The surface that the nanobody covered on coronafacic acid dehydratase, from Pseudomonas savastanoi pv. glycinea, was largely nonpolar. It comprised several strands, a neighbouring helix, a polar loop and the C-terminal tail. All structures and binding effects described here were inferred by computation, not observed.

Target sequence: MSLPESDKQPRAQRTMGFTELKTWLRHRHPMVYLDRVLDYEPGVQIKTLMAVSGQTDALAGHFPERAIYPASHLMQAISQSAIILFQLSTSRLAGDEVTLVGSIKSRFTRPVVPGDLVIFQLDCESLRPDFFTFSCRATVDGRSVGMLKGSLVRKSLADLGEHLW

Starting nanobody: QVQLVETGGGSVQAGDSLTLSCAASERSFIFVIVGWYRQVPGKEREPVAALIIWEGLANYADSVEGRFTISRDNAKNTMYLRMSSLKPEDTAVYYCAAIRLTKKGKIETYWGQGTQVTVSS

The predicted pose of the binder on its target:
Amino acid sequence: MSLPESDKQPRAQRTMGFTELKTWLRHRHPMVYLDRVLDYEPGVQIKTLMAVSGQTDALAGHFPERAIYPASHLMQAISQSAIILFQLSTSRLAGDEVTLVGSIKSRFTRPVVPGDLVIFQLDCESLRPDFFTFSCRATVDGRSVGMLKGSLVRKSLADLGEHLW
Amino acid sequence: QVQLVETGGGSVQAGDSLTLSCAASERSFIFVIVGWYRQVPGKEREPVAALIIWEGLANYADSVEGRFTISRDNAKNTMYLRMSSLKPEDTAVYYCAAIRLTKKGKIETYWGQGTQVTVSS
Repeated sequence: MSLPESDKQPRAQRTMGFTELKTWLRHRHPMVYLDRVLDYEPGVQIKTLMAVSGQTDALAGHFPERAIYPASHLMQAISQSAIILFQLSTSRLAGDEVTLVGSIKSRFTRPVVPGDLVIFQLDCESLRPDFFTFSCRATVDGRSVGMLKGSLVRKSLADLGEHLW
Repeated sequence: QVQLVETGGGSVQAGDSLTLSCAASERSFIFVIVGWYRQVPGKEREPVAALIIWEGLANYADSVEGRFTISRDNAKNTMYLRMSSLKPEDTAVYYCAAIRLTKKGKIETYWGQGTQVTVSS
């Protein structure tokens, strides 16, 4: 029996809520910077969301008279997006494995403020089981706020002789 | 060549707190992991605490969990070990270590000279 033509639907978006996306990260509160995965395609791309709240501690010491979200936290959100895509494209990290950020080149061109929904579109540039390069654009309301190119290395710390790792 | 320098060691009483510092000679030198190890004479050097810098993830030896905190000051490029509720068993030479990832993906490990911590009962 052949499948009806109606079964050829457009690909459903592959989303993750906060609880599910945390299972792909070793980060814990308050170091999880992503709120949603909006879509992903293993080996190709991931789209993520960070909702910037006025109640975040990240704003406490950064220009108190004008609340601007730190670029360093945006870079963390991008790296977490990359960590999720890397594992989706290869395999989940084993208990003795870590990801290490290799290279980073970034430019942030517009401030991010409380109330912003930041969308990270992260694209795979090259992929090997132990090495991943990517580019990412960050947008708010469709307007670019920055971009980053980077790499991740997967390493087993047992092979490095590290007891704690 | 990068040099790591520990400071903050000394003699204290059981129950006291002490903070060790580790500064890298090259401020722009990028490390991926920093850690603290300790050695009692006649024993092997053992890990105490480590921090994966980019991810902000810290791990601790079971014997120090809940009492010691590893941290980093990005502005000063300085690594710390805050030790509280110190016990005589914590007496050791403490070494900071840092791990760099080369462009070819190799691991380079750098060690400090060590600082003595002595805890009297």

Residues were numbered sequentially along each chain, without an antibody scheme. Initially, the binder's V32 and I33 (CDR1) and L101 (CDR3) gathered around target L100. In CDR2, W54 lay among target M75, S79, V101 and I104, while A50 and I52 met W165 of the target's tail. Each mutant was compared with the baseline, the best design up to that point.

The mutant with I107H and E108Y, both in CDR3, was predicted to be, in a word, better, and by a wide margin. Isoleucine had only grazed target L160; histidine, offering both a flat ring and polar nitrogens, rested on it and hydrogen-bonded to target K155. Position 108 made no steady contact before or after. The pose also shifted, giving up the contact between A50 and target W165 but bringing framework Y37 and P47 onto target L157. Both substitutions entered the baseline, their separate contributions unknown.

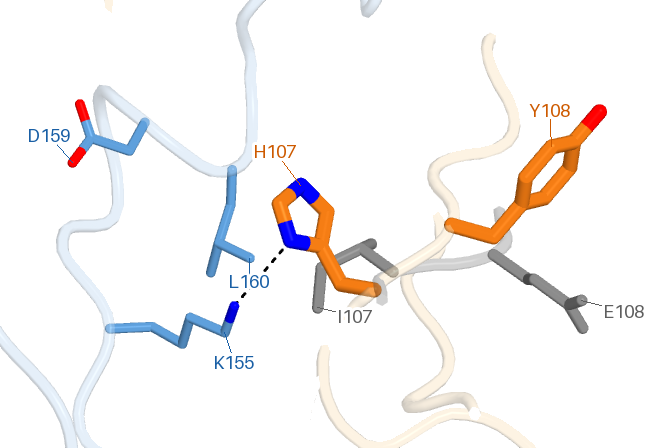
I107H and E108Y near target K155, D159 and L160, with old side chains gray, new ones orange and target residues blue. In every panel, a dashed line is a polar contact in that particular model; only those that persist from model to model count as bonds in the text.

I52F with L57M, in CDR2, yielded a binder predicted to grip far less firmly than the baseline. Phenylalanine reached beyond target V98 to L100, L157 and L160, but methionine lost leucine's close fit against target R26 and H27. The pose moved and neighbouring contacts lapsed, suggesting that the larger ring was accommodated at a cost.

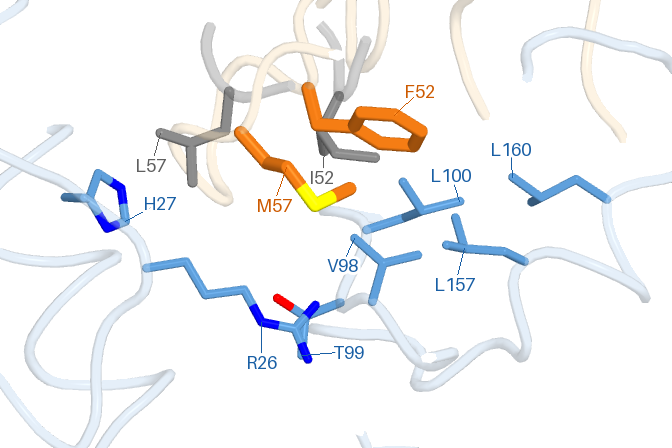
I52F and L57M near target R26, H27, V98 and L100.

For I33T, I52M and L57M, the predicted outcome was a large loss of affinity. The mutant could not be placed reliably, so its contacts were unknown. The substitutions replaced branched hydrocarbons lying against target L100, V98 and the R26–H27 loop with polar or more flexible side chains, which plausibly fitted less well.

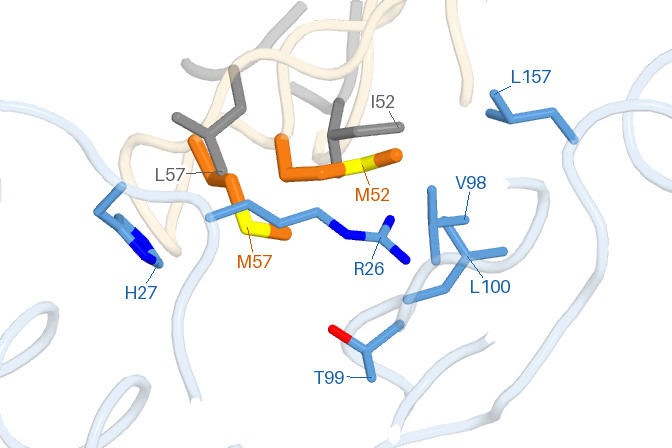
I52M and L57M near target R26, H27 and V98.

I33V with W54L was likely a major setback, according to the prediction. Again no dependable pose emerged. Valine shortened the side chain facing target L100, while leucine removed the broad ring that had spanned target M75, Q76, V101 and I104 and the hydrogen bond to S79. The ring seemed the greater sacrifice.

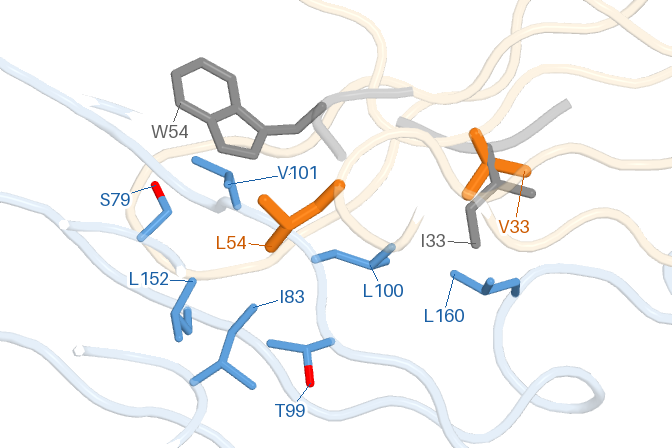
W54L and I33V near target S79, L100 and V101.

Once N59V and G105V were introduced, the modelled interaction strengthened. Position 59, in CDR2, exchanged contact with target L157 for R26. At 105, in CDR3, valine preserved glycine's backbone hydrogen bond to target K155 and added a side chain against D130, F131 and V153. Covering this partly nonpolar patch may have helped, and both substitutions were carried forward.

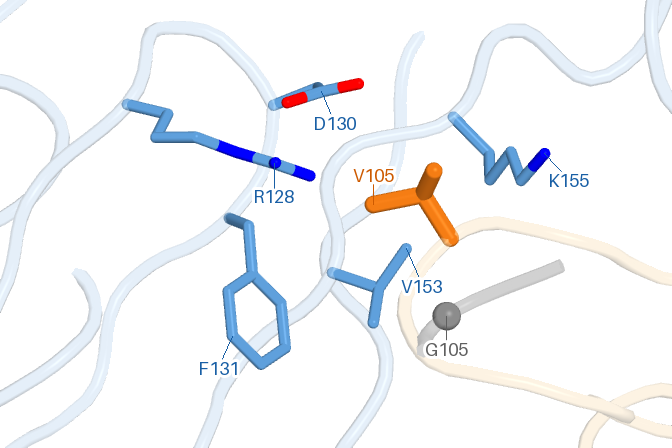
G105V near target D130, F131, V153 and K155.

All told, the mutant with L101F and H107M was predicted to bind more weakly. Phenylalanine left target L100 for G102, though it kept V153. Methionine touched target L100, K155 and L160 but surrendered histidine's hydrogen bond to K155. Binder V105 also lost part of its patch, so the added nonpolar surface apparently did not compensate.

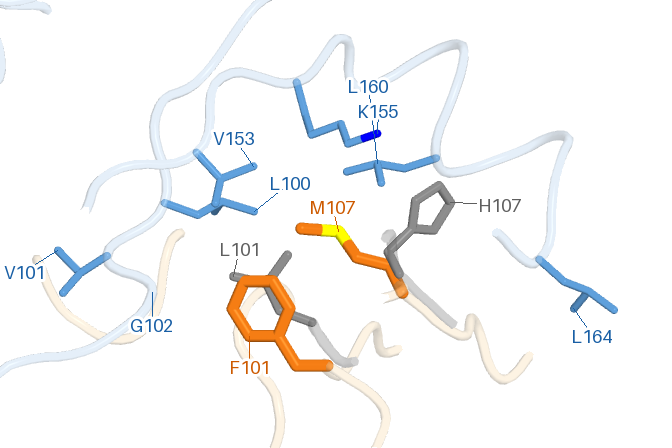
H107M and L101F near target L100, G102, K155 and L160.

The prediction for G56T with I99M came down to one word, worse, and considerably so. Position 56, in CDR2, still only skimmed target M31, and position 99, in CDR3, still met target L160. Elsewhere, binder E55 left target H27 and binder L101 left target V153. The substituted residues' own contacts did not explain the result.

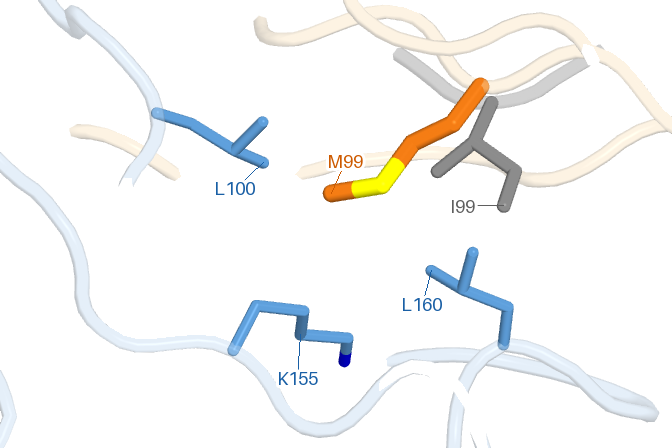
I99M near target L100, K155 and L160.

I52G, L57F and L101F produced a binder expected to hold the target much less firmly. Glycine abandoned target V98, although F57 reached that residue while retaining R26 and H27. F101 traded target V153 for L160, and binder V105 lost its backbone hydrogen bond to target K155. Extra bulk nearby seemed a poor replacement for the missing isoleucine.

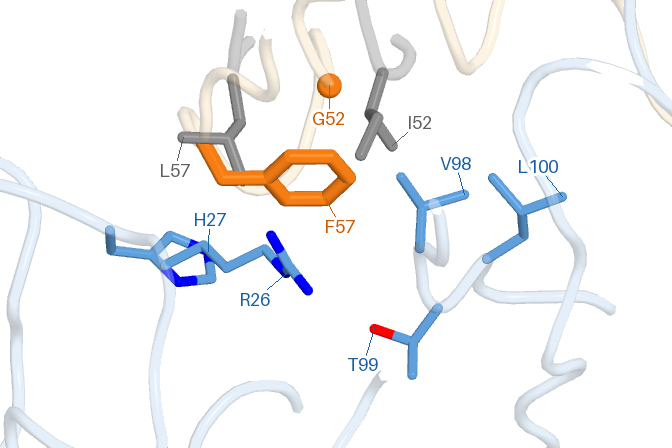
L57F and I52G near target R26, H27 and V98.

For W54M with I99L, the computed outcome was a steep fall in affinity. Leucine maintained the contact with target L160. Methionine, however, kept only the backbone hydrogen bond to target Q76, losing tryptophan's side-chain contacts throughout the pocket. A flexible chain probably could not fill a space suited to a rigid ring.

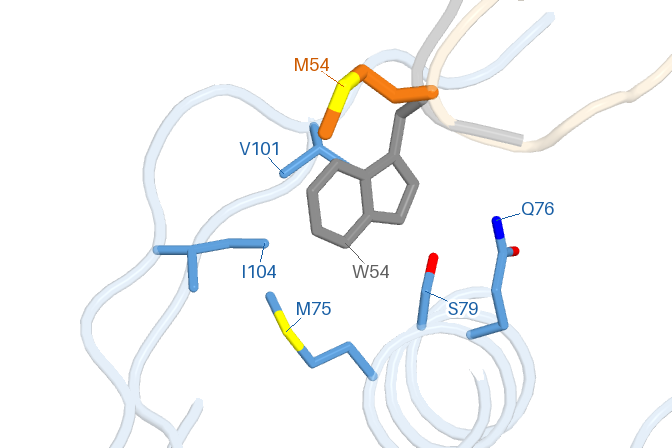
W54M near target M75, Q76, S79, V101 and I104.

V59P, L101E and V105W were, by prediction, a severe setback. Proline left target R26, and tryptophan, despite its size, reached no further than valine had. Glutamate made no steady contact where leucine had met target L100 and V153, consistent with the cost of burying a charge against hydrocarbon. Binder H107 also lost its hydrogen bond to target K155.

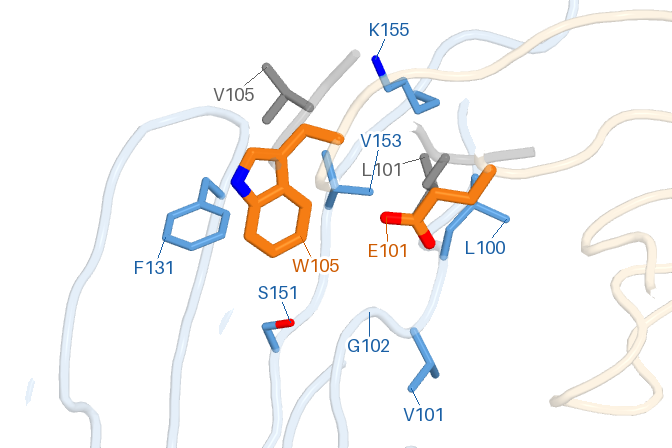
V105W and L101E near target L100, F131, V153 and K155.

With A50P, G56D and L101F in place, the predicted interaction weakened greatly. No credible pose was available to explain why. Proline, replacing the alanine against target L157, and aspartate, replacing the glycine near target M31, could each have strained the CDR2 backbone, while phenylalanine added bulk beside target L100 and V153.

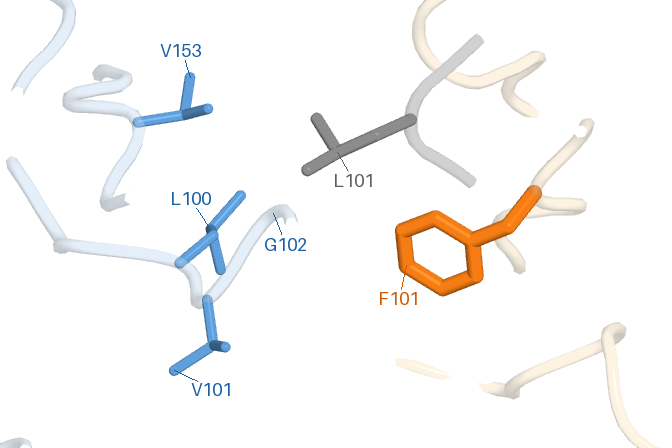
L101F laid onto the baseline pose, near target L100, G102 and V153.

Overall, the mutant with E55V and K104L was expected to bind more weakly. Valine touched target Q76 instead of H27. Leucine removed a positive charge from the vicinity of target R128 but found no steady partner. Any relief of repulsion was apparently outweighed, perhaps by the loss of glutamate beside the histidine.

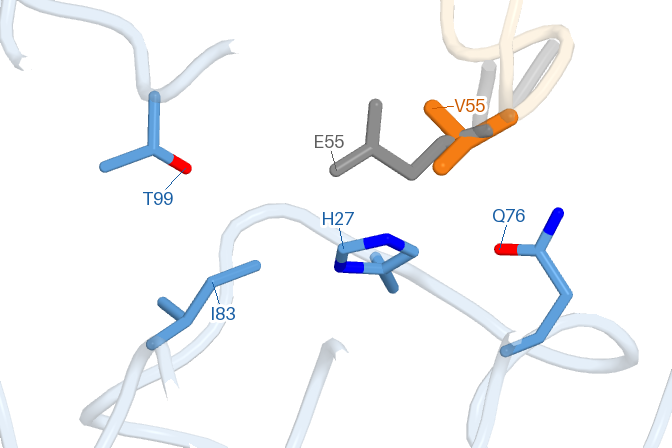
E55V near target H27, Q76, I83 and T99.

In a word, V32N, I33V and W54F together were predicted to be better. Asparagine exchanged nonpolar contact with target L100 for a hydrogen bond to the backbone of target V101, while V33 still met L100. Phenylalanine filled tryptophan's pocket but could not hydrogen-bond to target S79; binder E55 took over that role, and H107 gained a bond to the backbone of target D159. All three substitutions joined the baseline. The presence of I33V here suggested that W54L had been the main liability in their earlier pairing.

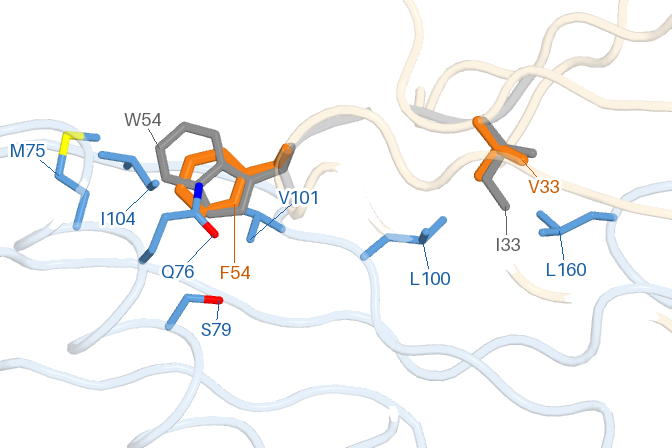
W54F and I33V near target M75, Q76, S79, L100, V101 and I104.

I52V with L101F gave a binder whose modelled grip was less firm. Valine retained target V98 and L100, and phenylalanine added G102 to leucine's partners. Yet binder F54, V105 and H107 lost contact with target S79, D130 and K155, respectively. A small change of shape at the centre may have unsettled the edges.

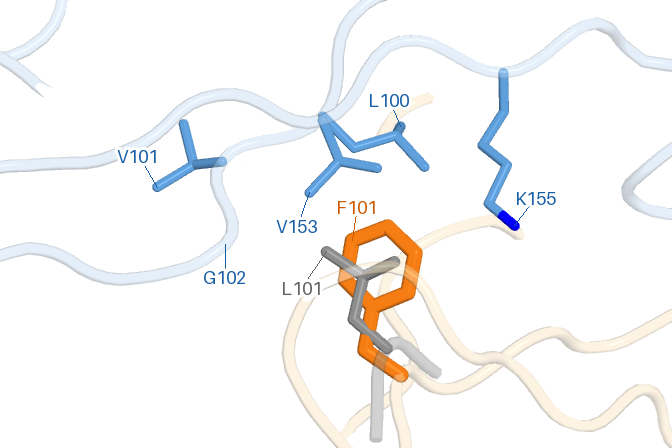
L101F near target L100, G102 and V153.

For F54L with V105G, the prediction was a loss of affinity. Leucine touched only target V101 and no longer made the backbone hydrogen bond to Q76. Glycine kept its bond to target K155 but uncovered D130, F131 and V153. Both sites lost packing, and either could have been responsible.

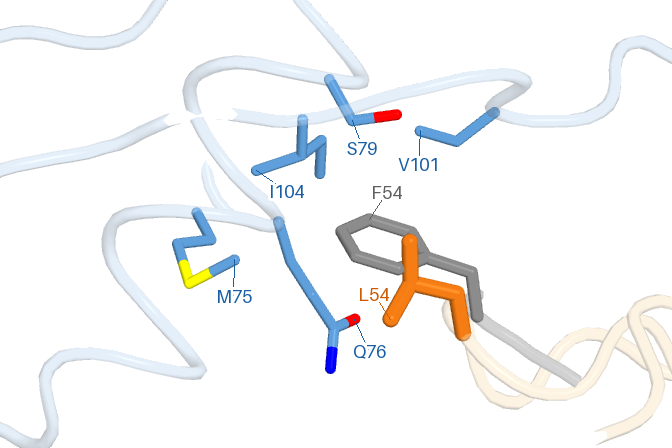
F54L near target M75, Q76, S79, V101 and I104.

F54Y, L57T and V105N were likely a wash in predicted affinity. Tyrosine held target Q76, V101 and I104, though not M75 or S79. Threonine still met target R26 and H27, and asparagine still met F131 and V153. Binder E55 switched its hydrogen bonds from target H27 and S79 to T99. These polar replacements seemed tolerable together, but the baseline was retained.

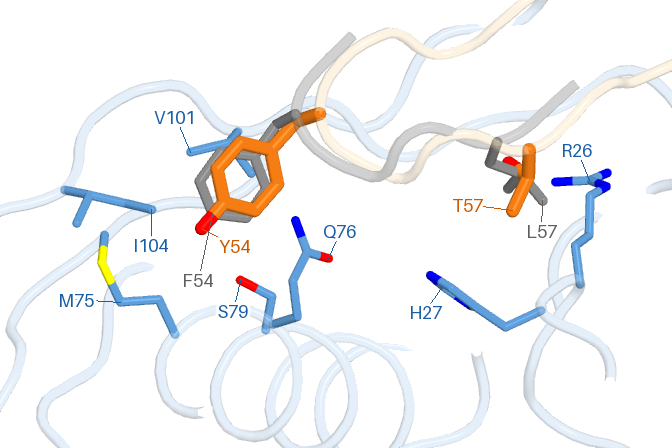
F54Y and L57T near target R26, H27, Q76, V101 and I104.

The best design overall therefore carried V32N, I33V, W54F, N59V, G105V, I107H and E108Y. It had a confidently modelled interface and was predicted to bind far better than the starting nanobody.

Final nanobody: QVQLVETGGGSVQAGDSLTLSCAASERSFIFNVVGWYRQVPGKEREPVAALIIFEGLAVYADSVEGRFTISRDNAKNTMYLRMSSLKPEDTAVYYCAAIRLTKKVKHYTYWGQGTQVTVSS

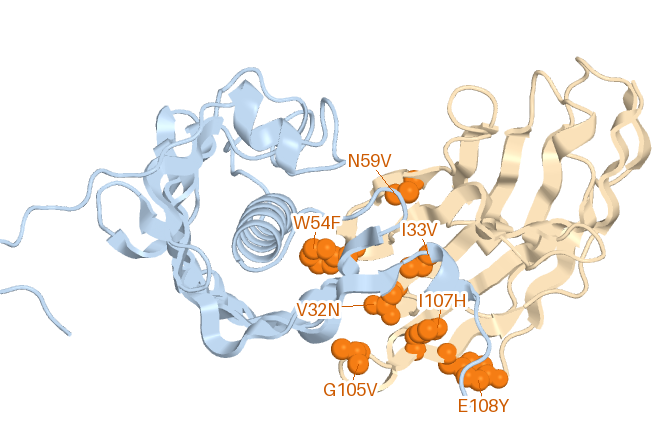
The whole final complex, with the target pale blue, the binder pale orange and side chains that differ from the start as orange spheres.

For this target, the predictions favored an aromatic ring at binder position 54, in the pocket formed by target M75, Q76, S79, V101 and I104. They favored branched aliphatic residues around target V98, L100 and V153: valine or isoleucine at 33, isoleucine at 52 and leucine at 101. At the edges, the preferred arrangement placed hydrogen-bonding N32, E55 and H107 against target V101, H27 and K155, respectively, with a modest side chain at 105 covering target F131 and V153. Framework Y37 and P47, together with I99, held the target's C-terminal helix.

The predictions disfavored leucine or methionine at 54, phenylalanine or glutamate at 101, and the replacements tried at 52, 56 and 99. Because substitutions always came in combination, these were patterns rather than isolated effects. Throughout, the computed preference was for side chains that fitted without displacing their neighbours, and bulk alone was no advantage.